Target, a MaoC-like domain-containing protein from Amylibacter: MSAPKGYALSTLKDHIDHDFGSSEPMKITQHRINTFADATGDYQWIHTDVAKAKKYSPFGGTVAHGFLSLSFVAGAMASTGIVPKEAKGVLNYGVEGVRFLSPVLSGSEVTASFVLKDVVEKGKGQYLIHVDATVSVPGAEKPALVGTFLAMVMG

Starting minibinder: GSRLSPEEAEDIVDASAEAAGFGEDDEEALEELKEKFIAKLEEEDDEDEAIAFFQREFYKLADAR

This is the structural model for those sequences.
Amino acid sequence: MSAPKGYALSTLKDHIDHDFGSSEPMKITQHRINTFADATGDYQWIHTDVAKAKKYSPFGGTVAHGFLSLSFVAGAMASTGIVPKEAKGVLNYGVEGVRFLSPVLSGSEVTASFVLKDVVEKGKGQYLIHVDATVSVPGAEKPALVGTFLAMVMG
Amino acid sequence: GSRLSPEEAEDIVDASAEAAGFGEDDEEALEELKEKFIAKLEEEDDEDEAIAFFQREFYKLADAR
Repeated sequence: MSAPKGYALSTLKDHIDHDFGSSEPMKITQHRINTFADATGDYQWIHTDVAKAKKYSPFGGTVAHGFLSLSFVAGAMASTGIVPKEAKGVLNYGVEGVRFLSPVLSGSEVTASFVLKDVVEKGKGQYLIHVDATVSVPGAEKPALVGTFLAMVMG
Repeated sequence: GSRLSPEEAEDIVDASAEAAGFGEDDEEALEELKEKFIAKLEEEDDEDEAIAFFQREFYKLADAR
């Protein structure tokens, strides 16, 4: 995973469709899932009740919140070089078209991959970038999540 | 402790569907699955067999998508 040669604020548009590759993996432990439940108040049994999920879940156990996977994207994106190094800052603007396509079983590892899809100049050194993100469990047939992240990059 | 109620059965289906990314287009199939699961719970003496039935039917729906 790496920024292309010559990647800069002034060249963002030249790298539309560039694949920045995959993040480092993160193991989605039951502890991490429980911590996300504590942070959000979402204690639905399929995420946090190990015994109930083992008995009733069609997935054989607990699964991560879809929003945990989405939240992972934000941290993973910051580490990939998709924000040019000379940027003075970046603001999360929004997300679009997020789909939760398959569950992330407790104990799985996830990665996120990113493609720069659009760049909108906003003036005064500001650029709105559209980033297609995919969260995957290595070896799985379907991605866990797809969506587009919108970030305002400040020059 | 007691046997699953219809409400609990519906919750199990709904939580499983949400986790698997089912959406608005799947509402009719999911309602049918709830009805099948509840009916199986009422006719099947072994609750574990009714649960296994639900899990198989769930995968049929997931696979068809």

All structures and changes in binding described here are computed, not measured.

## Mutant 1: positions 4, 18, 48 and 62

With L4Y/E18S/D48F/A62P, predicted binding comes out far weaker than for the starting design, which remains the running best. The mutant cannot be placed reliably on the target. In the starting design, binder L4 rests against target Y56 and binder E18 hydrogen-bonds to target Q44, while D48 and A62 only graze target K55 and K142. Proline could disrupt helix 3, but no single edit can be blamed.

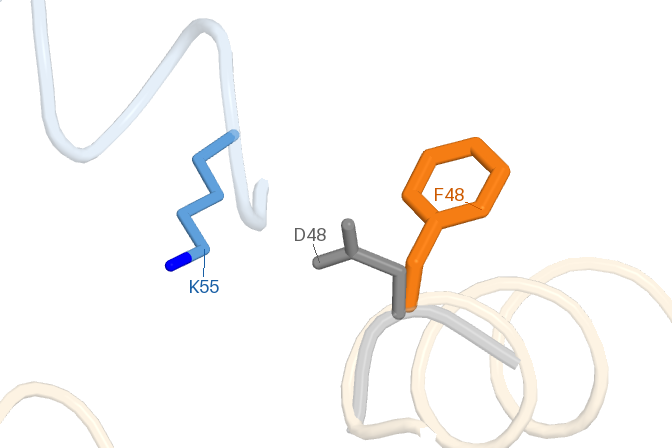
D48F near target K55, with the mutant laid onto the earlier design's pose, the old side chain gray, the new one orange and target residues blue. Here and below, any dashes link polar atoms that lie close in one sampled model; the text follows the consensus of the predictions, so the two can differ.

## Mutant 2: along helix 1

Following D11E/D14K/E18Y/A20F, the binder is predicted to bind more weakly, and the edits are dropped. Binder E11 keeps the hydrogen bond to target W45 and adds a salt bridge to target K52, while F20 reaches past target F59 to P103. Position 14 makes no lasting contact either way. Y18 gives up the hydrogen bond to target Q44, and A15 loses target I46, losses that may outweigh the additions.

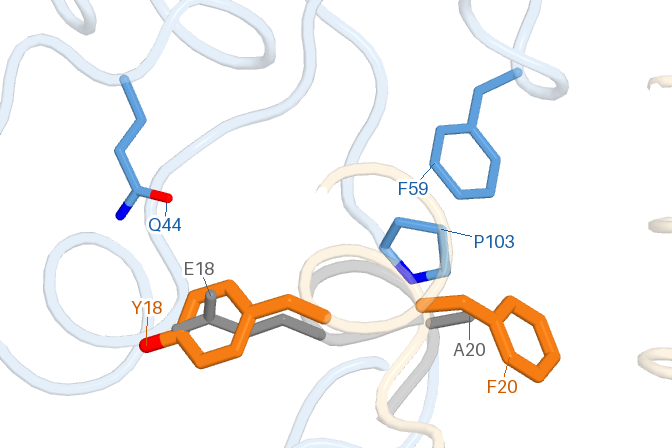
A20F and E18Y with target Q44, F59 and P103.

## Mutant 3: nonpolar side chains on helix 1

When D11M/A15L/S16A/A20F is introduced into the running best, predicted binding declines sharply, and no dependable pose emerges. Methionine cannot reproduce the hydrogen bond from binder D11 to target W45, and alanine shortens the side chain facing target P58. Leucine and phenylalanine replace alanines that already touch target W45, I46 and F59, so crowding is also possible.

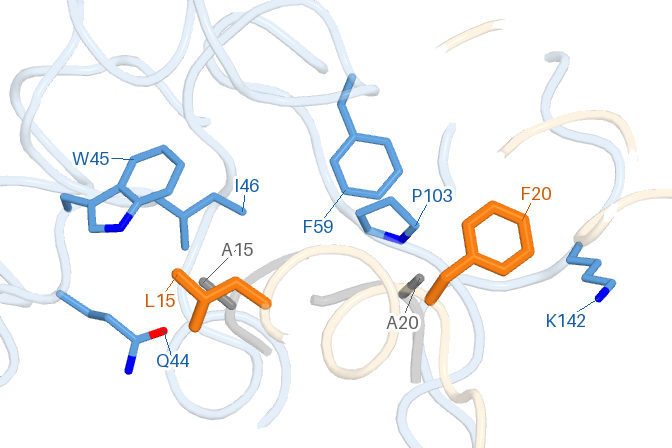
A20F and A15L with target Q44, W45, I46, F59, P103 and K142.

## Mutant 4: positions 15 and 58

The sequence containing A15V/F58W is predicted to bind more tightly and becomes the running best. On helix 1, V15 retains alanine's contacts with target W45 and I46 and extends to target Q44, suggesting room for a small branched side chain. On helix 3, W58 covers target P58 and F59, as phenylalanine did.

Binder S16 also gains target F59 and binder F54 gains target P58, while E18 loses its hydrogen bond and Q55 its packing against that proline. The two edits' shares cannot be separated here.

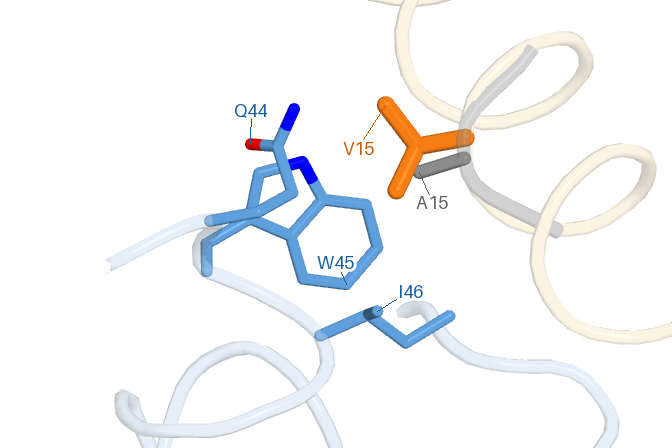
A15V with target Q44, W45 and I46.

## Mutant 5: positions 47 and 55

With E47P/Q55A, predicted binding comes out far weaker than for the running best. Binder E47 only brushes target K55 and Y56, but binder Q55 hydrogen-bonds to the backbone of target K55, Y56 and S57. Neither replacement keeps a lasting contact. Losing the glutamine amide is the likelier cause, though proline may also disturb helix 3.

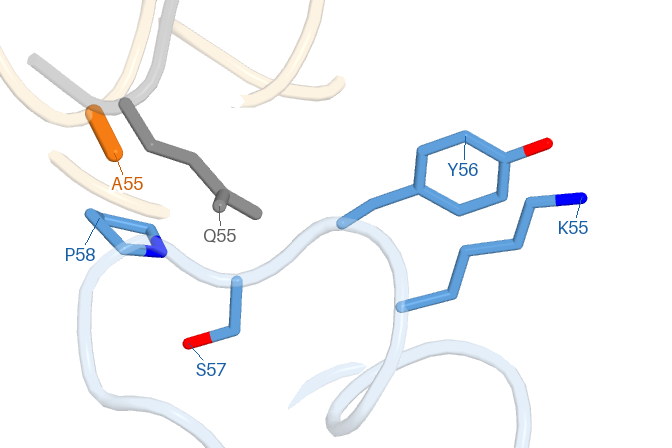
Q55A with target K55, Y56, S57 and P58.

## Mutant 6: positions 15 and 20

Following V15A/A20F, the binder is predicted to bind much more weakly. Binder A15 still touches target W45 and I46 but no longer Q44, while F20 spreads from target F59 onto S102 and P103. Binder E18 regains its hydrogen bond to target Q44, and binder Q55 its packing against target P58, without rescuing the mutant. The result is consistent with valine mattering at 15, but the ring at 20 could be costly too.

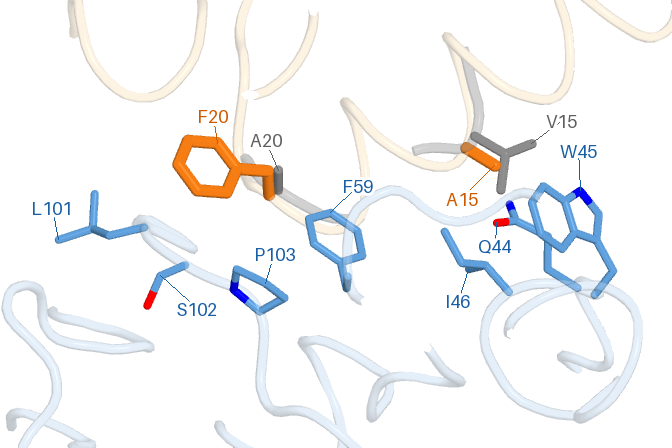
A20F and V15A with target Q44, W45, I46, F59, L101, S102 and P103.

## Mutant 7: position 5 and the end of helix 3

When S5T/W58F/Y59M/D63N is introduced into the running best, predicted binding improves, and all these edits are carried forward alongside V15. Binder Y59 lay against target P58 and hydrogen-bonded to its backbone. M59 gives up that bond but touches both target P58 and F59, a nonpolar patch that may suit its flexible chain. The restored binder F58 covers the same pair as tryptophan did.

T5, like serine, makes no lasting contact, and N63 just reaches target K142. Binder A62 gains a backbone hydrogen bond to that lysine, Q55 settles against target S57 and P58, and S16 loses target F59. The credit belongs to the set as a whole.

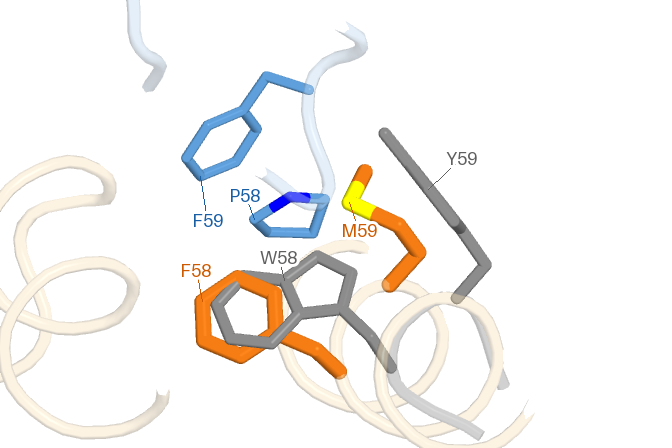
W58F and Y59M with target P58 and F59.

## Mutant 8: along helix 3

The sequence containing E47Q/F54L/Q55D/N63M is predicted to bind far more loosely, with no trustworthy pose. Binder positions 47 and 63 were marginal contacts, but F54 lay against target P58 and Q55 bonded to the adjoining target backbone. Aspartate is shorter than glutamine and lacks its hydrogen-bond donor, which may explain much of the loss.

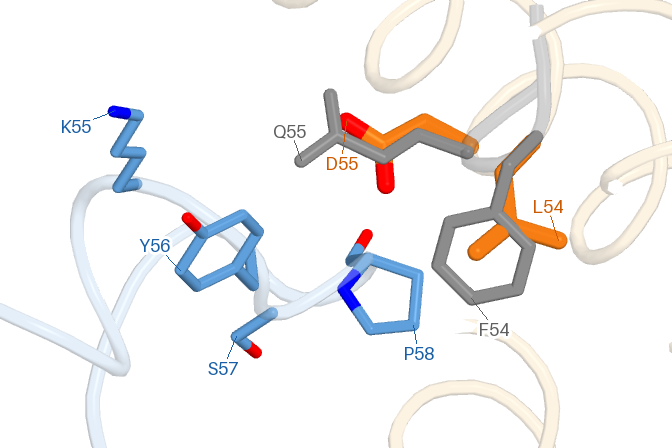
Q55D and F54L near target K55, Y56, S57 and P58, with the mutant laid onto the earlier design's pose.

## Mutant 9: positions 42 and 51

With E42D/I51V, predicted binding comes out about equal to the running best, which is retained. Binder position 42, on helix 2, has no steady contact with either acid. V51 meets target Y56 as isoleucine did, so the extra carbon appears dispensable.

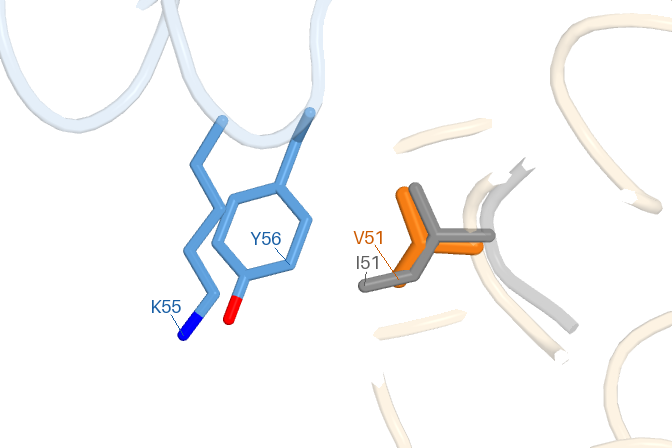
I51V with target K55 and Y56.

## Mutant 10: positions 4, 12, 20 and 55

Following L4I/I12L/A20V/Q55M, the binder is predicted to bind much more weakly. Binder I4 keeps target Y56, L12 keeps target W45 and Y56, and V20 adds target P103 to F59. The clearest change is at binder 55, where methionine lies against target Y56 and P58 but makes none of glutamine's backbone hydrogen bonds. Similar length without the amide seems insufficient.

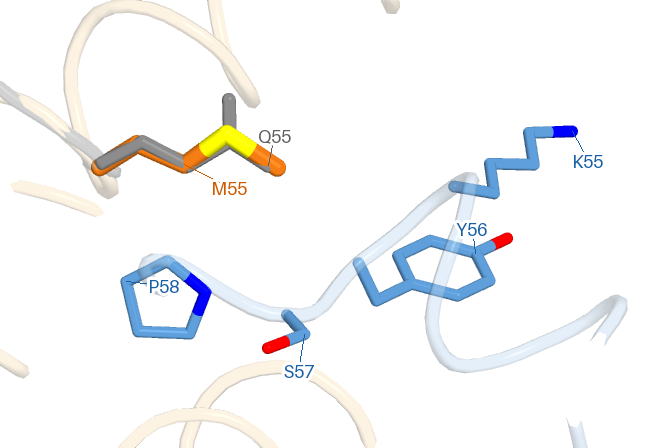
Q55M with target K55, Y56, S57 and P58.

## Mutant 11: positions 12, 58, 59 and 65

When I12V/F58V/M59Y/R65S is introduced into the running best, predicted binding declines steeply. Binder V12 still reaches target W45 and Y56, but V58 loses target F59, and Y59 now makes no lasting contact. S65 removes a positive charge from beside target R99, and binder A19 picks up target F59. Neither appears to offset the thinner cover that helix 3 gives target P58 and F59.

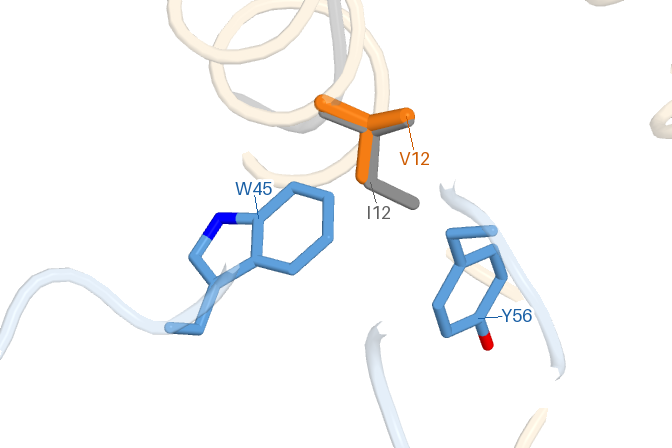
I12V with target W45 and Y56.

## Mutant 12: positions 4, 11, 47 and 65

The sequence containing L4F/D11Q/E47Q/R65E is predicted to bind far more loosely. Binder F4 keeps target Y56, but Q11 only skims target Q44 and W45, losing aspartate's hydrogen bond to the tryptophan. Q47 leaves target K55, and binder Q55 loses its packing against target S57. E65 removes the like-charge pairing with target R99 but only grazes target K142. The lost bond at 11 is a plausible contributor.

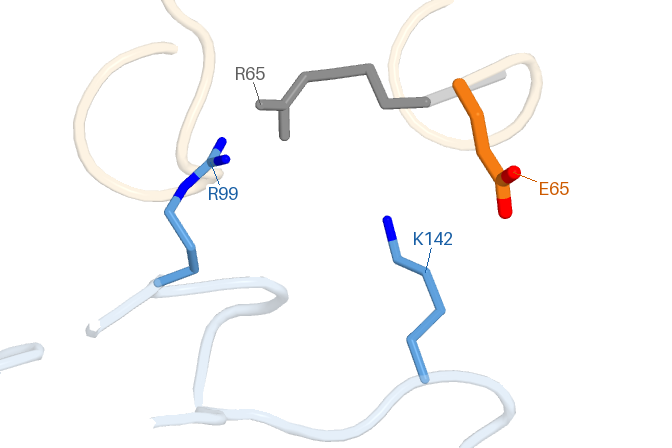
R65E with target R99 and K142.

## Mutant 13: positions 54 and 55

With F54Y/Q55E, predicted binding comes out weaker than for the running best. Binder Y54 only brushes target Y56 and P58, where phenylalanine sat against the proline. E55 still touches target P58 but loses the backbone hydrogen bonds. Glutamate has nearly glutamine's shape yet cannot donate to a carbonyl oxygen, which suggests that this site needs a donor.

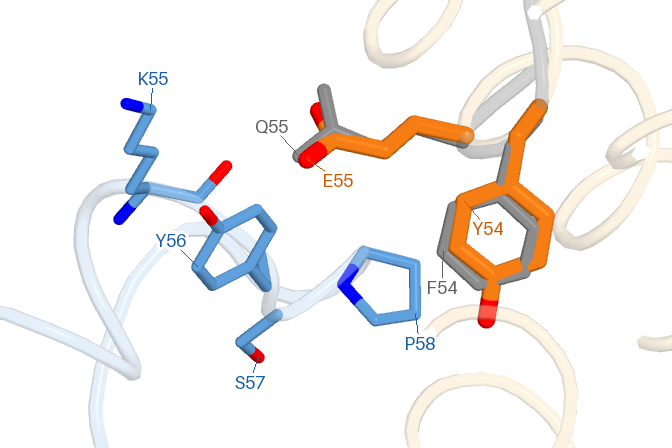
Q55E and F54Y with target K55, Y56, S57 and P58.

## Mutant 14: positions 11, 20, 51 and 62

Following D11E/A20L/I51V/A62L, the binder is predicted to bind about as strongly as before, and the running best stays. Binder E11 preserves the hydrogen bond to target W45, and V51 the contact with target Y56. L20 extends from target F59 to S102 and P103, while L62 loses the backbone bond to target K142 and touches its surroundings only lightly. A larger residue can thus fit at 20, although gains and losses may cancel.

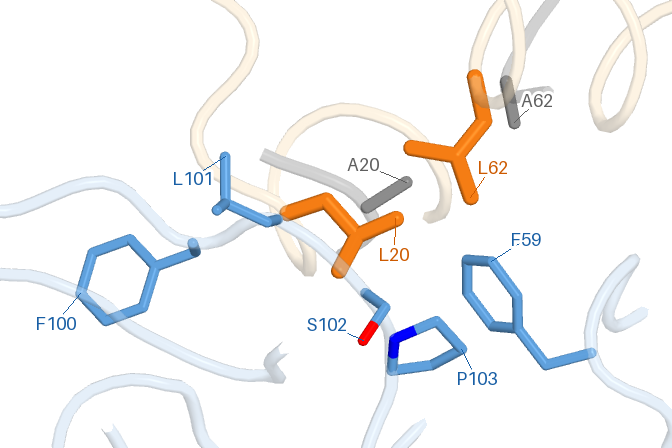
A20L and A62L with target F59, F100, L101, S102 and P103.

## Mutant 15: positions 15, 16, 19 and 59

When V15H/S16L/A19L/M59Y is introduced into the running best, predicted binding falls sharply, leaving no reliable pose. Binder V15, S16 and A19 are compact residues lying against target Q44, W45, I46 and P58. Enlarging them together may hold helix 1 off this surface, while tyrosine displaces the methionine that covered target P58 and F59.

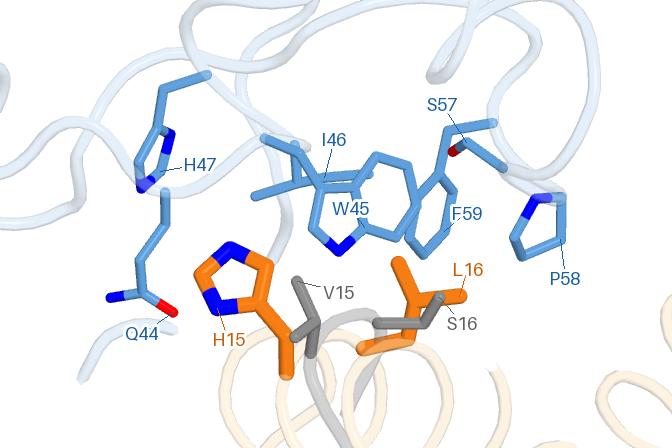
V15H and S16L with target Q44, W45, I46, H47, S57, P58 and F59.

## Mutant 16: positions 15, 51, 58 and 63

The sequence containing V15A/I51H/F58Y/N63Q is predicted to bind far more loosely, and its placement is uncertain. Binder 15 shrinks where it met target Q44, W45 and I46, while 63 was only a marginal contact. H51 and Y58 bring polar groups to positions facing target Y56, P58 and F59. Such groups are costly to bury without partners, but the cause here is unresolved.

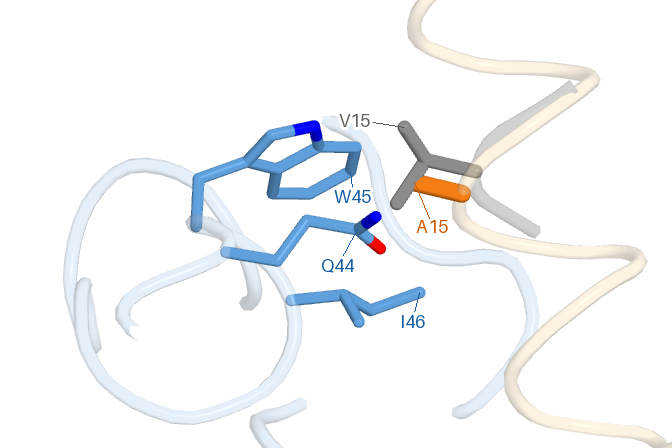
V15A with target Q44, W45 and I46.

## Mutant 17: positions 4, 16, 55 and 62

With L4Y/S16G/Q55R/A62V, predicted binding comes out far weaker than for the running best. Binder Y4 keeps target Y56, but G16 retreats from target P58, V62 loses the backbone bond to target K142, and M59 loses target P58. R55 bonds to the backbone of target K54, K55 and S57, without glutamine's packing against S57 and P58. A donor alone may not suffice, though glycine could also loosen helix 1.

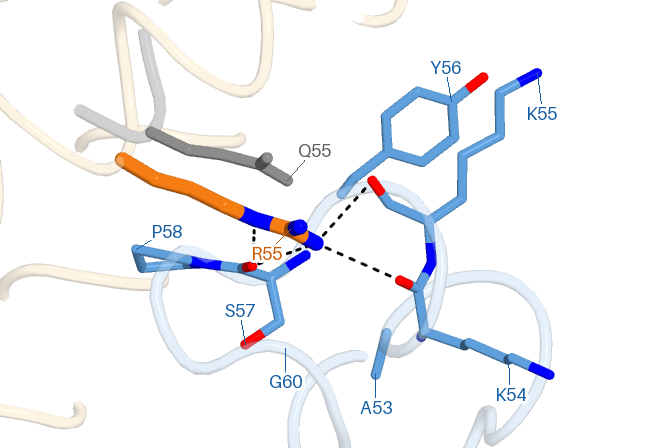
Q55R with target A53, K54, K55, Y56, S57, P58 and G60.

## Mutant 18: positions 15, 16, 20 and 55

Following V15N/S16D/A20E/Q55R, the binder is predicted to bind much more weakly, and no credible pose is found. Polar and charged side chains replace the helix 1 residues that faced target W45, I46, P58 and F59, where shedding water is probably costly. Arginine also displaces binder Q55 from the target backbone.

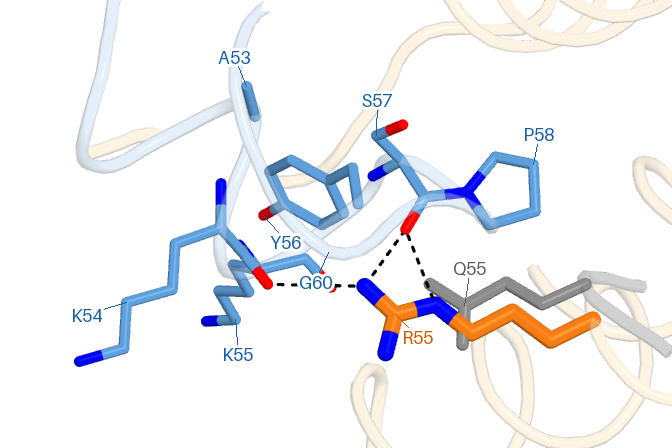
Q55R with target A53, K54, K55, Y56, S57, P58 and G60.

## What the target asks of a binder

The best design overall is mutant 7, which differs from the start by S5T/A15V/Y59M/D63N. It has a confidently modelled interface and is predicted to bind far more strongly than the starting design.

Final sequence: GSRLTPEEAEDIVDVSAEAAGFGEDDEEALEELKEKFIAKLEEEDDEDEAIAFFQREFMKLANAR

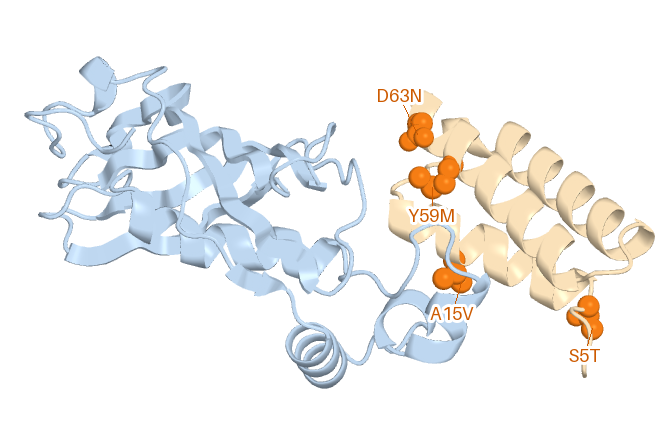
The whole final complex, with the target pale blue, the binder pale orange and the side chains that differ from the start as orange spheres.

The predictions favor nonpolar cover over target W45, I46, Y56, P58 and F59, supplied mainly by helices 1 and 3. On helix 1, they favor I12, valine at 15, small residues at 16 and 19, and an acid at 11 to hydrogen-bond with target W45. Binder L4 and either isoleucine or valine at 51 meet target Y56. Binder F54 rests on target P58, and an aromatic ring at 58 and methionine at 59 cover both target P58 and F59.

The main polar anchor appears to be binder Q55, whose amide bonds to the backbone of target K55, Y56 and S57. Every mutant that replaces it has weaker predicted binding, though each carries other edits too.

With the same caution about combined edits, the predictions argue against proline in helix 3, a small side chain at 58, and bulky or charged residues at 15 and 16. Reaching toward target P103 from binder 20 brings no net predicted gain in any mutant tried, and phenylalanine there appears only in mutants predicted to bind more weakly.